Changing a nanobody against an ArsR regulatory protein, step by step

Our target is an ArsR regulatory protein from Burkholderiales.

Here is its sequence: MEHATTQTASPRARPGAARAQRLQGSAGDLAVRVLKAMAHHERLVILCLLMDGELCVRDLERGVGMRQAALSQQLARLRAEDIVEADRQGRFMLYRIKTPQILAVVRALCSELAD

And here is the starting nanobody, numbered sequentially along the chain: QVQLVESGGGLVQAGGSLRLSCAASGRGSFNLPMGWFRQAPGKEREIVGAIRGSRDTPYYADSVRGRVTISRDYAQNTVYLQMNSLKPEDTAVYYCAAIRSYSGWDSLLRGDGDYWGQGTQVTVSS

None of these binders has been made or tested, so every structure and outcome is a prediction.

We begin in the binder's CDR3 with p.Ser101Thr. The serine rests against the target's Glu54 and hydrogen bonds to it through its own backbone. The variant ranks far worse, and the binder can no longer be placed reliably. Threonine adds only a methyl group, but a branch so near the backbone may be hard to fit here. We keep the starting design.

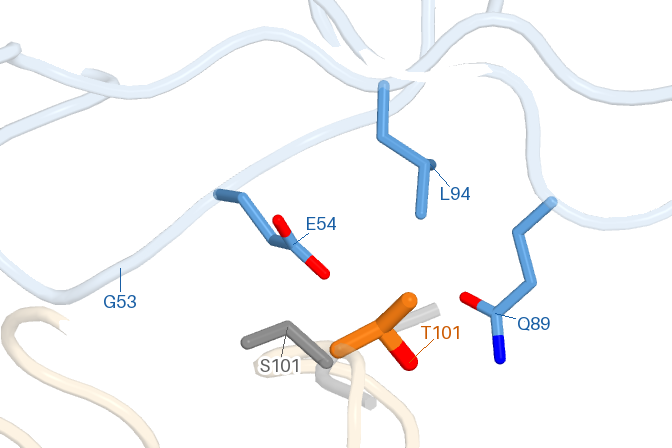
Here is p.Ser101Thr, with the old side chain gray, the new one orange, and target residues, including Gly53 and Glu54, blue. These views use one predicted model apiece and draw its polar contacts as dashes; the text goes by what most predictions agree on, which may be fewer bonds.

Next comes p.Ser54Pro, in CDR2. This serine hydrogen bonds to the target's Asp52 with both backbone and side chain, and leans on target Arg107. The design ranks worse, with no trustworthy pose to inspect. Proline has neither a hydroxyl nor a backbone NH, and it restricts the loop's shape, any of which could matter.

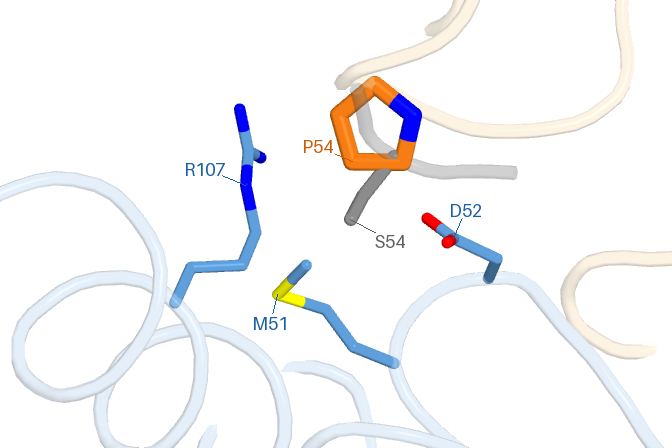
The change p.Ser54Pro is shown beside target Met51, Asp52 and Arg107.

Now we pair p.Leu32Tyr in CDR1 with p.Tyr102Pro in CDR3. The leucine only grazes target Glu54, while the tyrosine lies against target Phe92 and Leu94. Together they rank better, and this becomes the best design so far. The new Tyr32 presses against target Glu54 and hydrogen bonds to it, and Pro102 sits on a different patch, target Asp52, Gly53 and Leu55. The binder's Phe30 also reaches target Ile97 and Lys98, although its Ser101 loses its original contacts. The binder seems to have resettled, perhaps helped by a hydroxyl that suits a carboxylate and by a stiffer CDR3, but we cannot divide the credit.

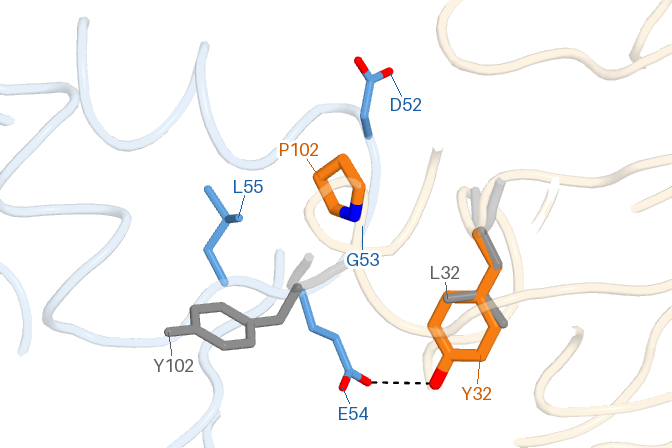
We see p.Leu32Tyr and p.Tyr102Pro with target Asp52, Gly53, Glu54 and Leu55.

On that design we try p.Ser54Arg, p.Ser101Gly and p.Pro102Val. The binder's Ser54 now brushes target Arg107 and Ser111, Ser101 hydrogen bonds to the backbone of target Glu54, and Pro102 covers the patch we just met. This ranks far worse and yields no dependable pose. CDR3 may become too floppy, or the new arginine may be repelled by target Arg107.

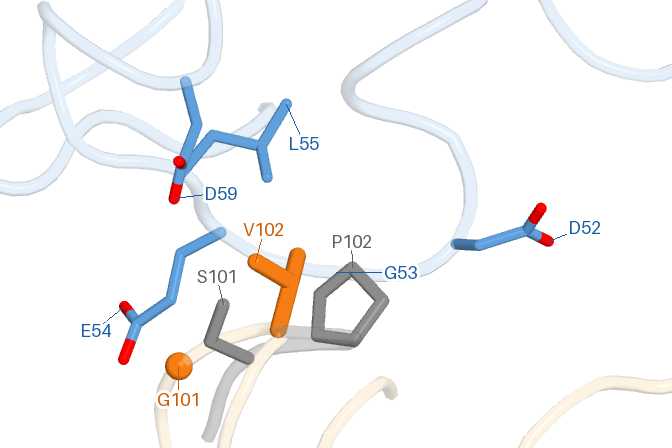
This view shows p.Ser101Gly and p.Pro102Val with target Asp52 through Leu55, and Asp59.

The next step combines p.Gly28Asn, p.Phe30Arg and p.Ser101Arg. The glycine lightly touches target Arg96, the phenylalanine nestles against target Ile97, Lys98, Thr99, Pro100 and Leu103, and the serine holds the backbone of target Glu54. The result ranks far worse, and its placement is uncertain. Putting a charge where an aromatic ring lay is a plausible cause, as is crowding at binder position 101.

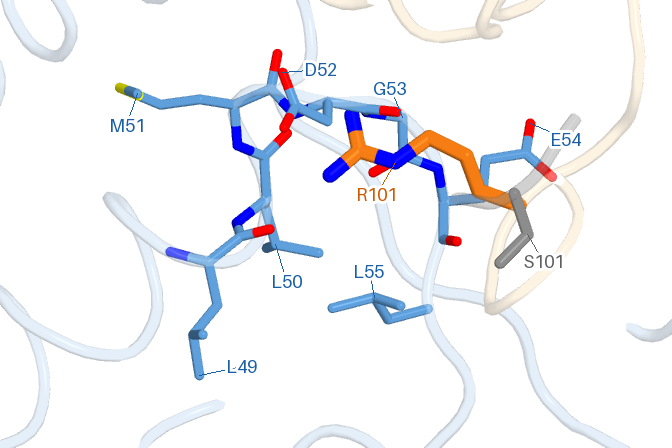
Here p.Ser101Arg appears alongside the target stretch from Leu49 to Leu55.

Consider p.Asn31Ile, p.Arg52Tyr and p.Ser54Trp. The asparagine hydrogen bonds to the backbone of target Leu50 and Met51, and touches Met51 and Leu103. The arginine lies against target Asp52, and the serine skims target Arg107 and Ser111. The trio ranks far worse. The new residues do find partners on the target: Ile31 meets Gly53 and Leu103, Tyr52 bonds to the Asp52 backbone, and Trp54 covers Met51, Arg107 and Ser111. But the asparagine's hydrogen bonds are gone, as are those from the binder's Tyr32 and Gly53. Added bulk apparently cannot replace that polar network.

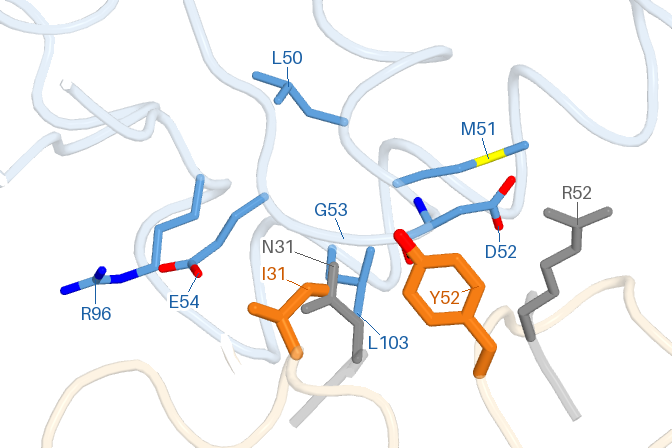
The changes p.Asn31Ile and p.Arg52Tyr are drawn with target residues including Leu50, Met51, Asp52 and Leu103.

Now take p.Ser54Gly alone, removing a side chain that has only glancing contact with target Arg107 and Ser111. It ranks worse. The glycine makes a backbone-to-backbone hydrogen bond with target Met51, and binder Asp56 forms a salt bridge with target Arg107. In CDR1, however, Phe30, Asn31 and Tyr32 each lose a contact, so in this setting a gain in one loop may come at another's expense.

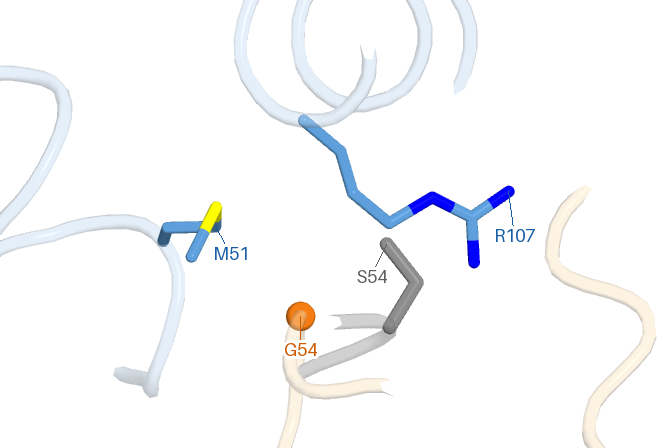
We see p.Ser54Gly next to target Met51 and Arg107.

Staying in CDR2, we try p.Arg55Ser with p.Pro58Thr. The arginine rests on target Ser111, and the proline has no lasting contact with the target. The pair ranks about the same, so we do not adopt it. Ser55 hydrogen bonds to target Asp52, its neighbor Ser54 engages target Met51 and Arg107, and Thr58 stays out of contact. Either the new bonds are worth little or something offsets them.

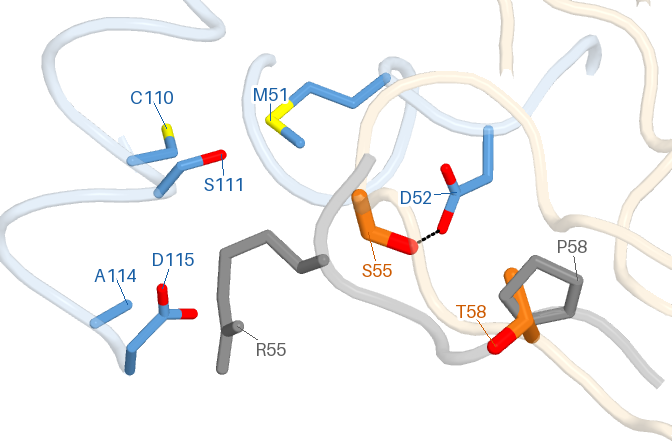
Here are p.Arg55Ser and p.Pro58Thr, with target residues including Met51, Asp52 and Ser111.

Then we make p.Arg55Ser by itself, again replacing the arginine that lies on target Ser111. This ranks better and is carried forward. Ser55 only brushes target Arg107, but binder Ser54 now settles against target Met51 and bonds to Arg107 through its own backbone. Removing a positive charge near that target arginine may let the loop approach. The comparison also suggests that p.Pro58Thr cancels the benefit, perhaps by loosening CDR2.

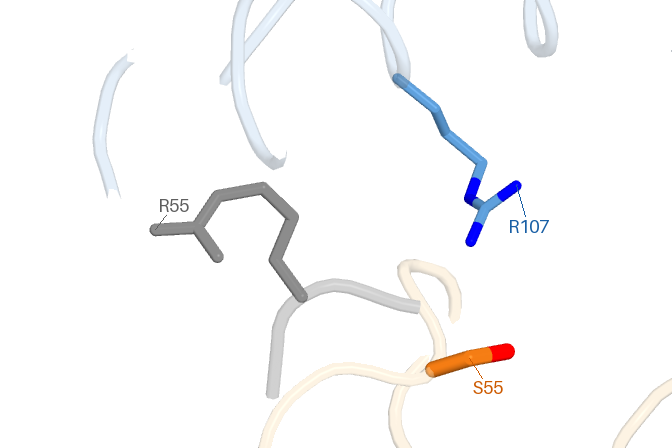
The change p.Arg55Ser is shown with target Arg107.

Back in CDR1, we have p.Phe30Asn, at the ring that spans target Ile97 through Pro100 and Leu103. The design ranks far worse, and no convincing pose emerges. Because this is a single change, we can tie the loss to this position. A small polar amide probably cannot stand in for the ring's broad nonpolar face.

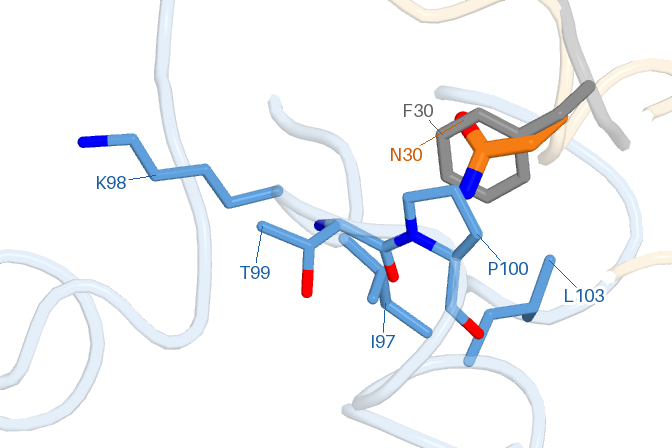
This view places p.Phe30Asn among target Ile97, Lys98, Thr99, Pro100 and Leu103.

Our next step joins p.Arg52Ser and p.Ser54Gly. The arginine scarcely reaches target Asp52, while the serine touches target Met51 and hydrogen bonds to target Asp52 and Arg107. The combination ranks worse. Ser52 remains marginal, Gly54 bonds through its backbone to all three of those target residues, and binder Ser55 and Asp56 gain polar contacts. Meanwhile the binder's Arg100 and Ser101 lose their bonds to the backbone of target Glu54, and Pro102 leaves target Asp52. CDR2 seems to tighten at the cost of CDR3.

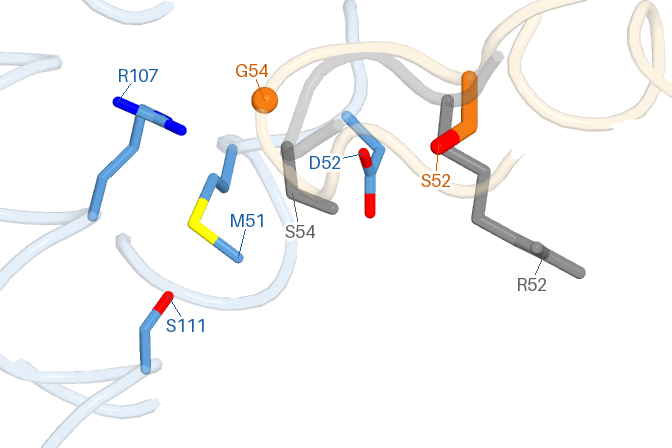
We see p.Arg52Ser and p.Ser54Gly with target Met51, Asp52, Arg107 and Ser111.

We turn to p.Arg27Pro in CDR1. This arginine forms a salt bridge with target Glu85, though it also sits near the like charge of target Arg96. Proline ranks far worse. It makes only faint contact with Arg96, the salt bridge disappears, and the binder's Phe30, Asn31 and Tyr32 each give up a contact. Losing the charge pair, bending the loop, or both could be responsible.

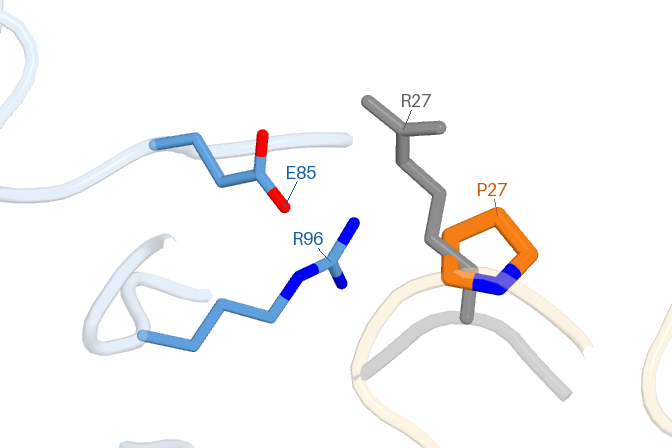
Here p.Arg27Pro appears with target Glu85 and Arg96.

Now we combine p.Ser29Ala with p.Arg52Ser and p.Ser54Gly. Ser29, in CDR1, has no stable target contact. As before, binder Arg52 grazes target Asp52, and binder Ser54 engages target Met51, Asp52 and Arg107. This version ranks better, and all three changes enter the best design so far. Gly54 makes its backbone bonds, Ser55 bonds to target Asp52, and Asn31 gains contact with target Leu103, while CDR3 keeps its hold. The only difference from the earlier pair is Ala29, so it is what tips the balance in this background. It has no steady target contact to explain that, but it may influence the shape of CDR1.

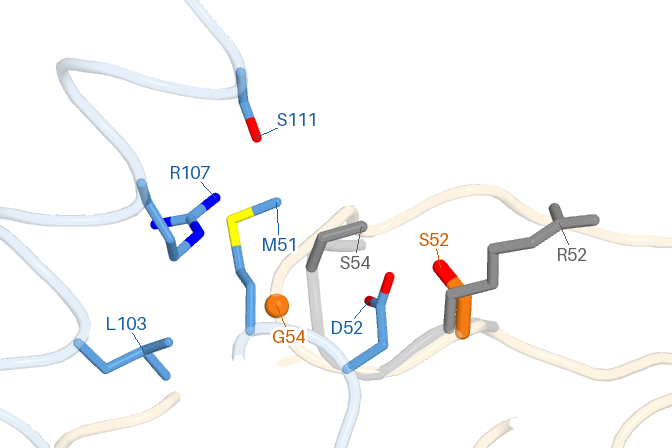
The changes p.Arg52Ser and p.Ser54Gly are drawn with target Met51, Asp52, Leu103, Arg107 and Ser111.

From there we try p.Arg110Gly, at a CDR3 residue with no persistent target contact. It ranks far worse. The glycine does not engage the target either, yet binder Gly53 loses its backbone bond to target Asp52. The contacts say little more, though the arginine may support the binding loops from within the nanobody.

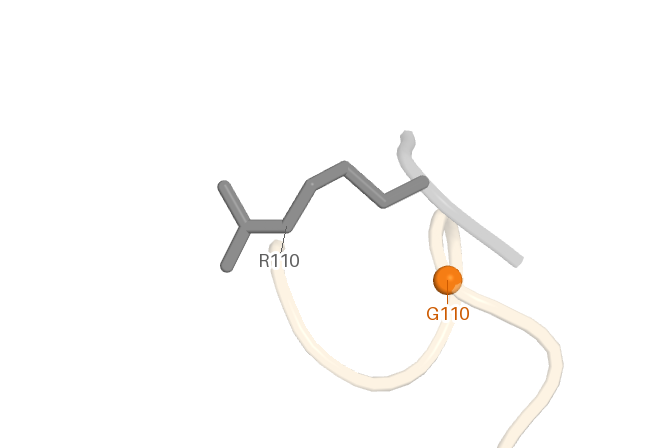
Here is p.Arg110Gly, with no target residue near enough to draw.

The following step groups p.Thr57Ile in CDR2 with p.Arg110Gly and p.Asp112Glu in CDR3. None of the old residues holds on to the target. The group ranks far worse. Their replacements make no steady contact, and the binder's Asn31, Gly53 and Arg100 each lose a hydrogen bond. Since p.Arg110Gly is damaging alone, it may account for this, and we cannot judge the other two.

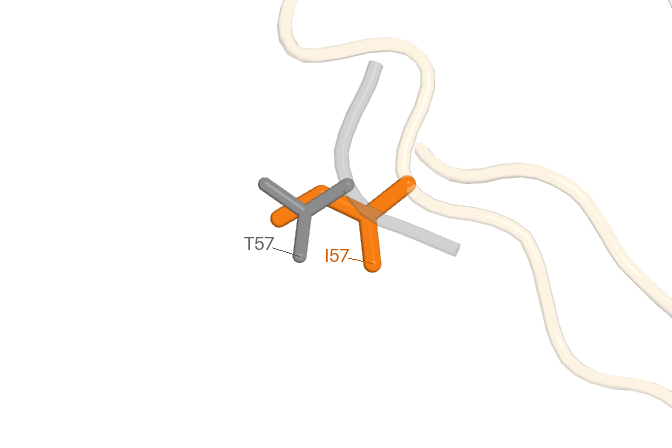
This view shows p.Thr57Ile, with no target residue close enough to appear.

Next we take p.Gly54Tyr, p.Ser55Arg and p.Pro102Ala. The glycine's backbone bonds to target Met51, Asp52 and Arg107, the serine bonds to target Asp52, and the proline lies over target Asp52, Gly53 and Leu55. The variant ranks far worse. Ala102 keeps that patch and adds a backbone bond with target Glu54, but binder Ser101 and Ser103 lose hydrogen bonds. Tyr54 leans on target Met51 and Asp52 while retaining only the bond to Asp52, and Arg55 finds no steady partner. Large side chains may keep CDR2 from sitting closely, though no one change is isolated.

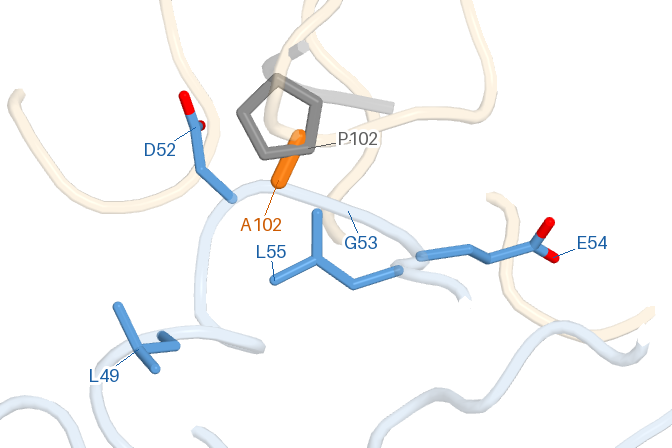
We see p.Pro102Ala with target Leu49 and Asp52 through Leu55.

Within CDR2, we now make p.Ser52Asn, p.Gly53Ala and p.Ser55Gly. All three old residues face target Asp52: the first lightly, the second through a backbone hydrogen bond, and the third through backbone and side-chain bonds. This ranks far worse, leaving no reliable pose. The turn may need glycine at binder position 53, or it may miss the hydroxyl of Ser55.

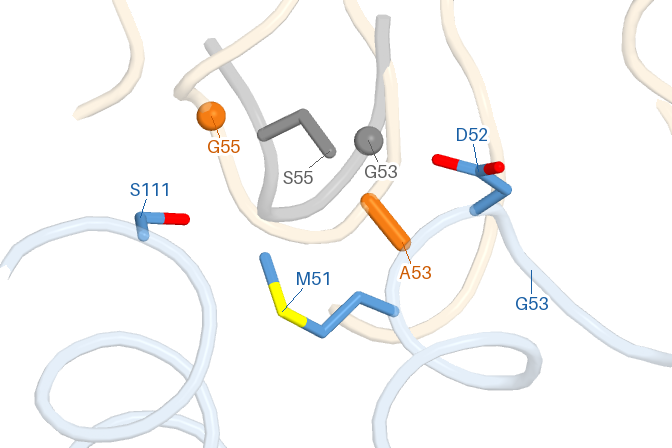
Here p.Gly53Ala and p.Ser55Gly appear with target Met51, Asp52, Gly53 and Ser111.

The best design overall therefore carries p.Ser29Ala, p.Leu32Tyr, p.Arg52Ser, p.Ser54Gly, p.Arg55Ser and p.Tyr102Pro. It ranks far better than the start, and its interface is predicted with moderate confidence.

Here is its sequence: QVQLVESGGGLVQAGGSLRLSCAASGRGAFNYPMGWFRQAPGKEREIVGAISGGSDTPYYADSVRGRVTISRDYAQNTVYLQMNSLKPEDTAVYYCAAIRSPSGWDSLLRGDGDYWGQGTQVTVSS

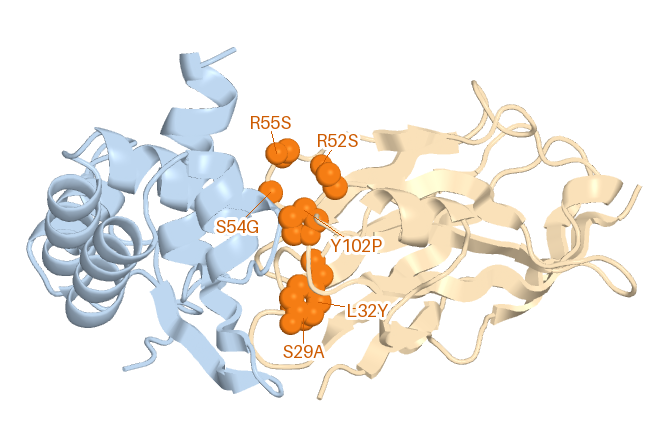
The whole complex has the target in pale blue and the binder in pale orange, with side chains that differ from the start as orange spheres.

So what does this target want? In CDR1, the predictions favor an aromatic Phe30 on the target surface around Pro100 and Leu103. They pair it with polar partners: Arg27 for target Glu85, Asn31 for the backbone of target Leu50 and Met51, and Tyr32 for target Glu54.

In CDR2, they favor small residues, Gly53, Gly54 and Ser55, which bring hydrogen bonds to target Asp52 and its surroundings, although Gly54 appears in an improved design only alongside Ala29 and Ser52. The binder's Asp56 and framework Tyr74 both meet target Arg107. In CDR3, the favored arrangement has Arg100 and a small, unbranched Ser101 holding target Glu54, a compact Pro102 beside them, and Ser103 bonding to target Asp59.

The predictions argue against a polar residue at binder position 30, proline at 27 or 54, and arginine at 55, and less directly against bulk at 54. They also favor keeping the binder's Arg110 and probably Pro58, which seem to matter even without a steady contact with the target.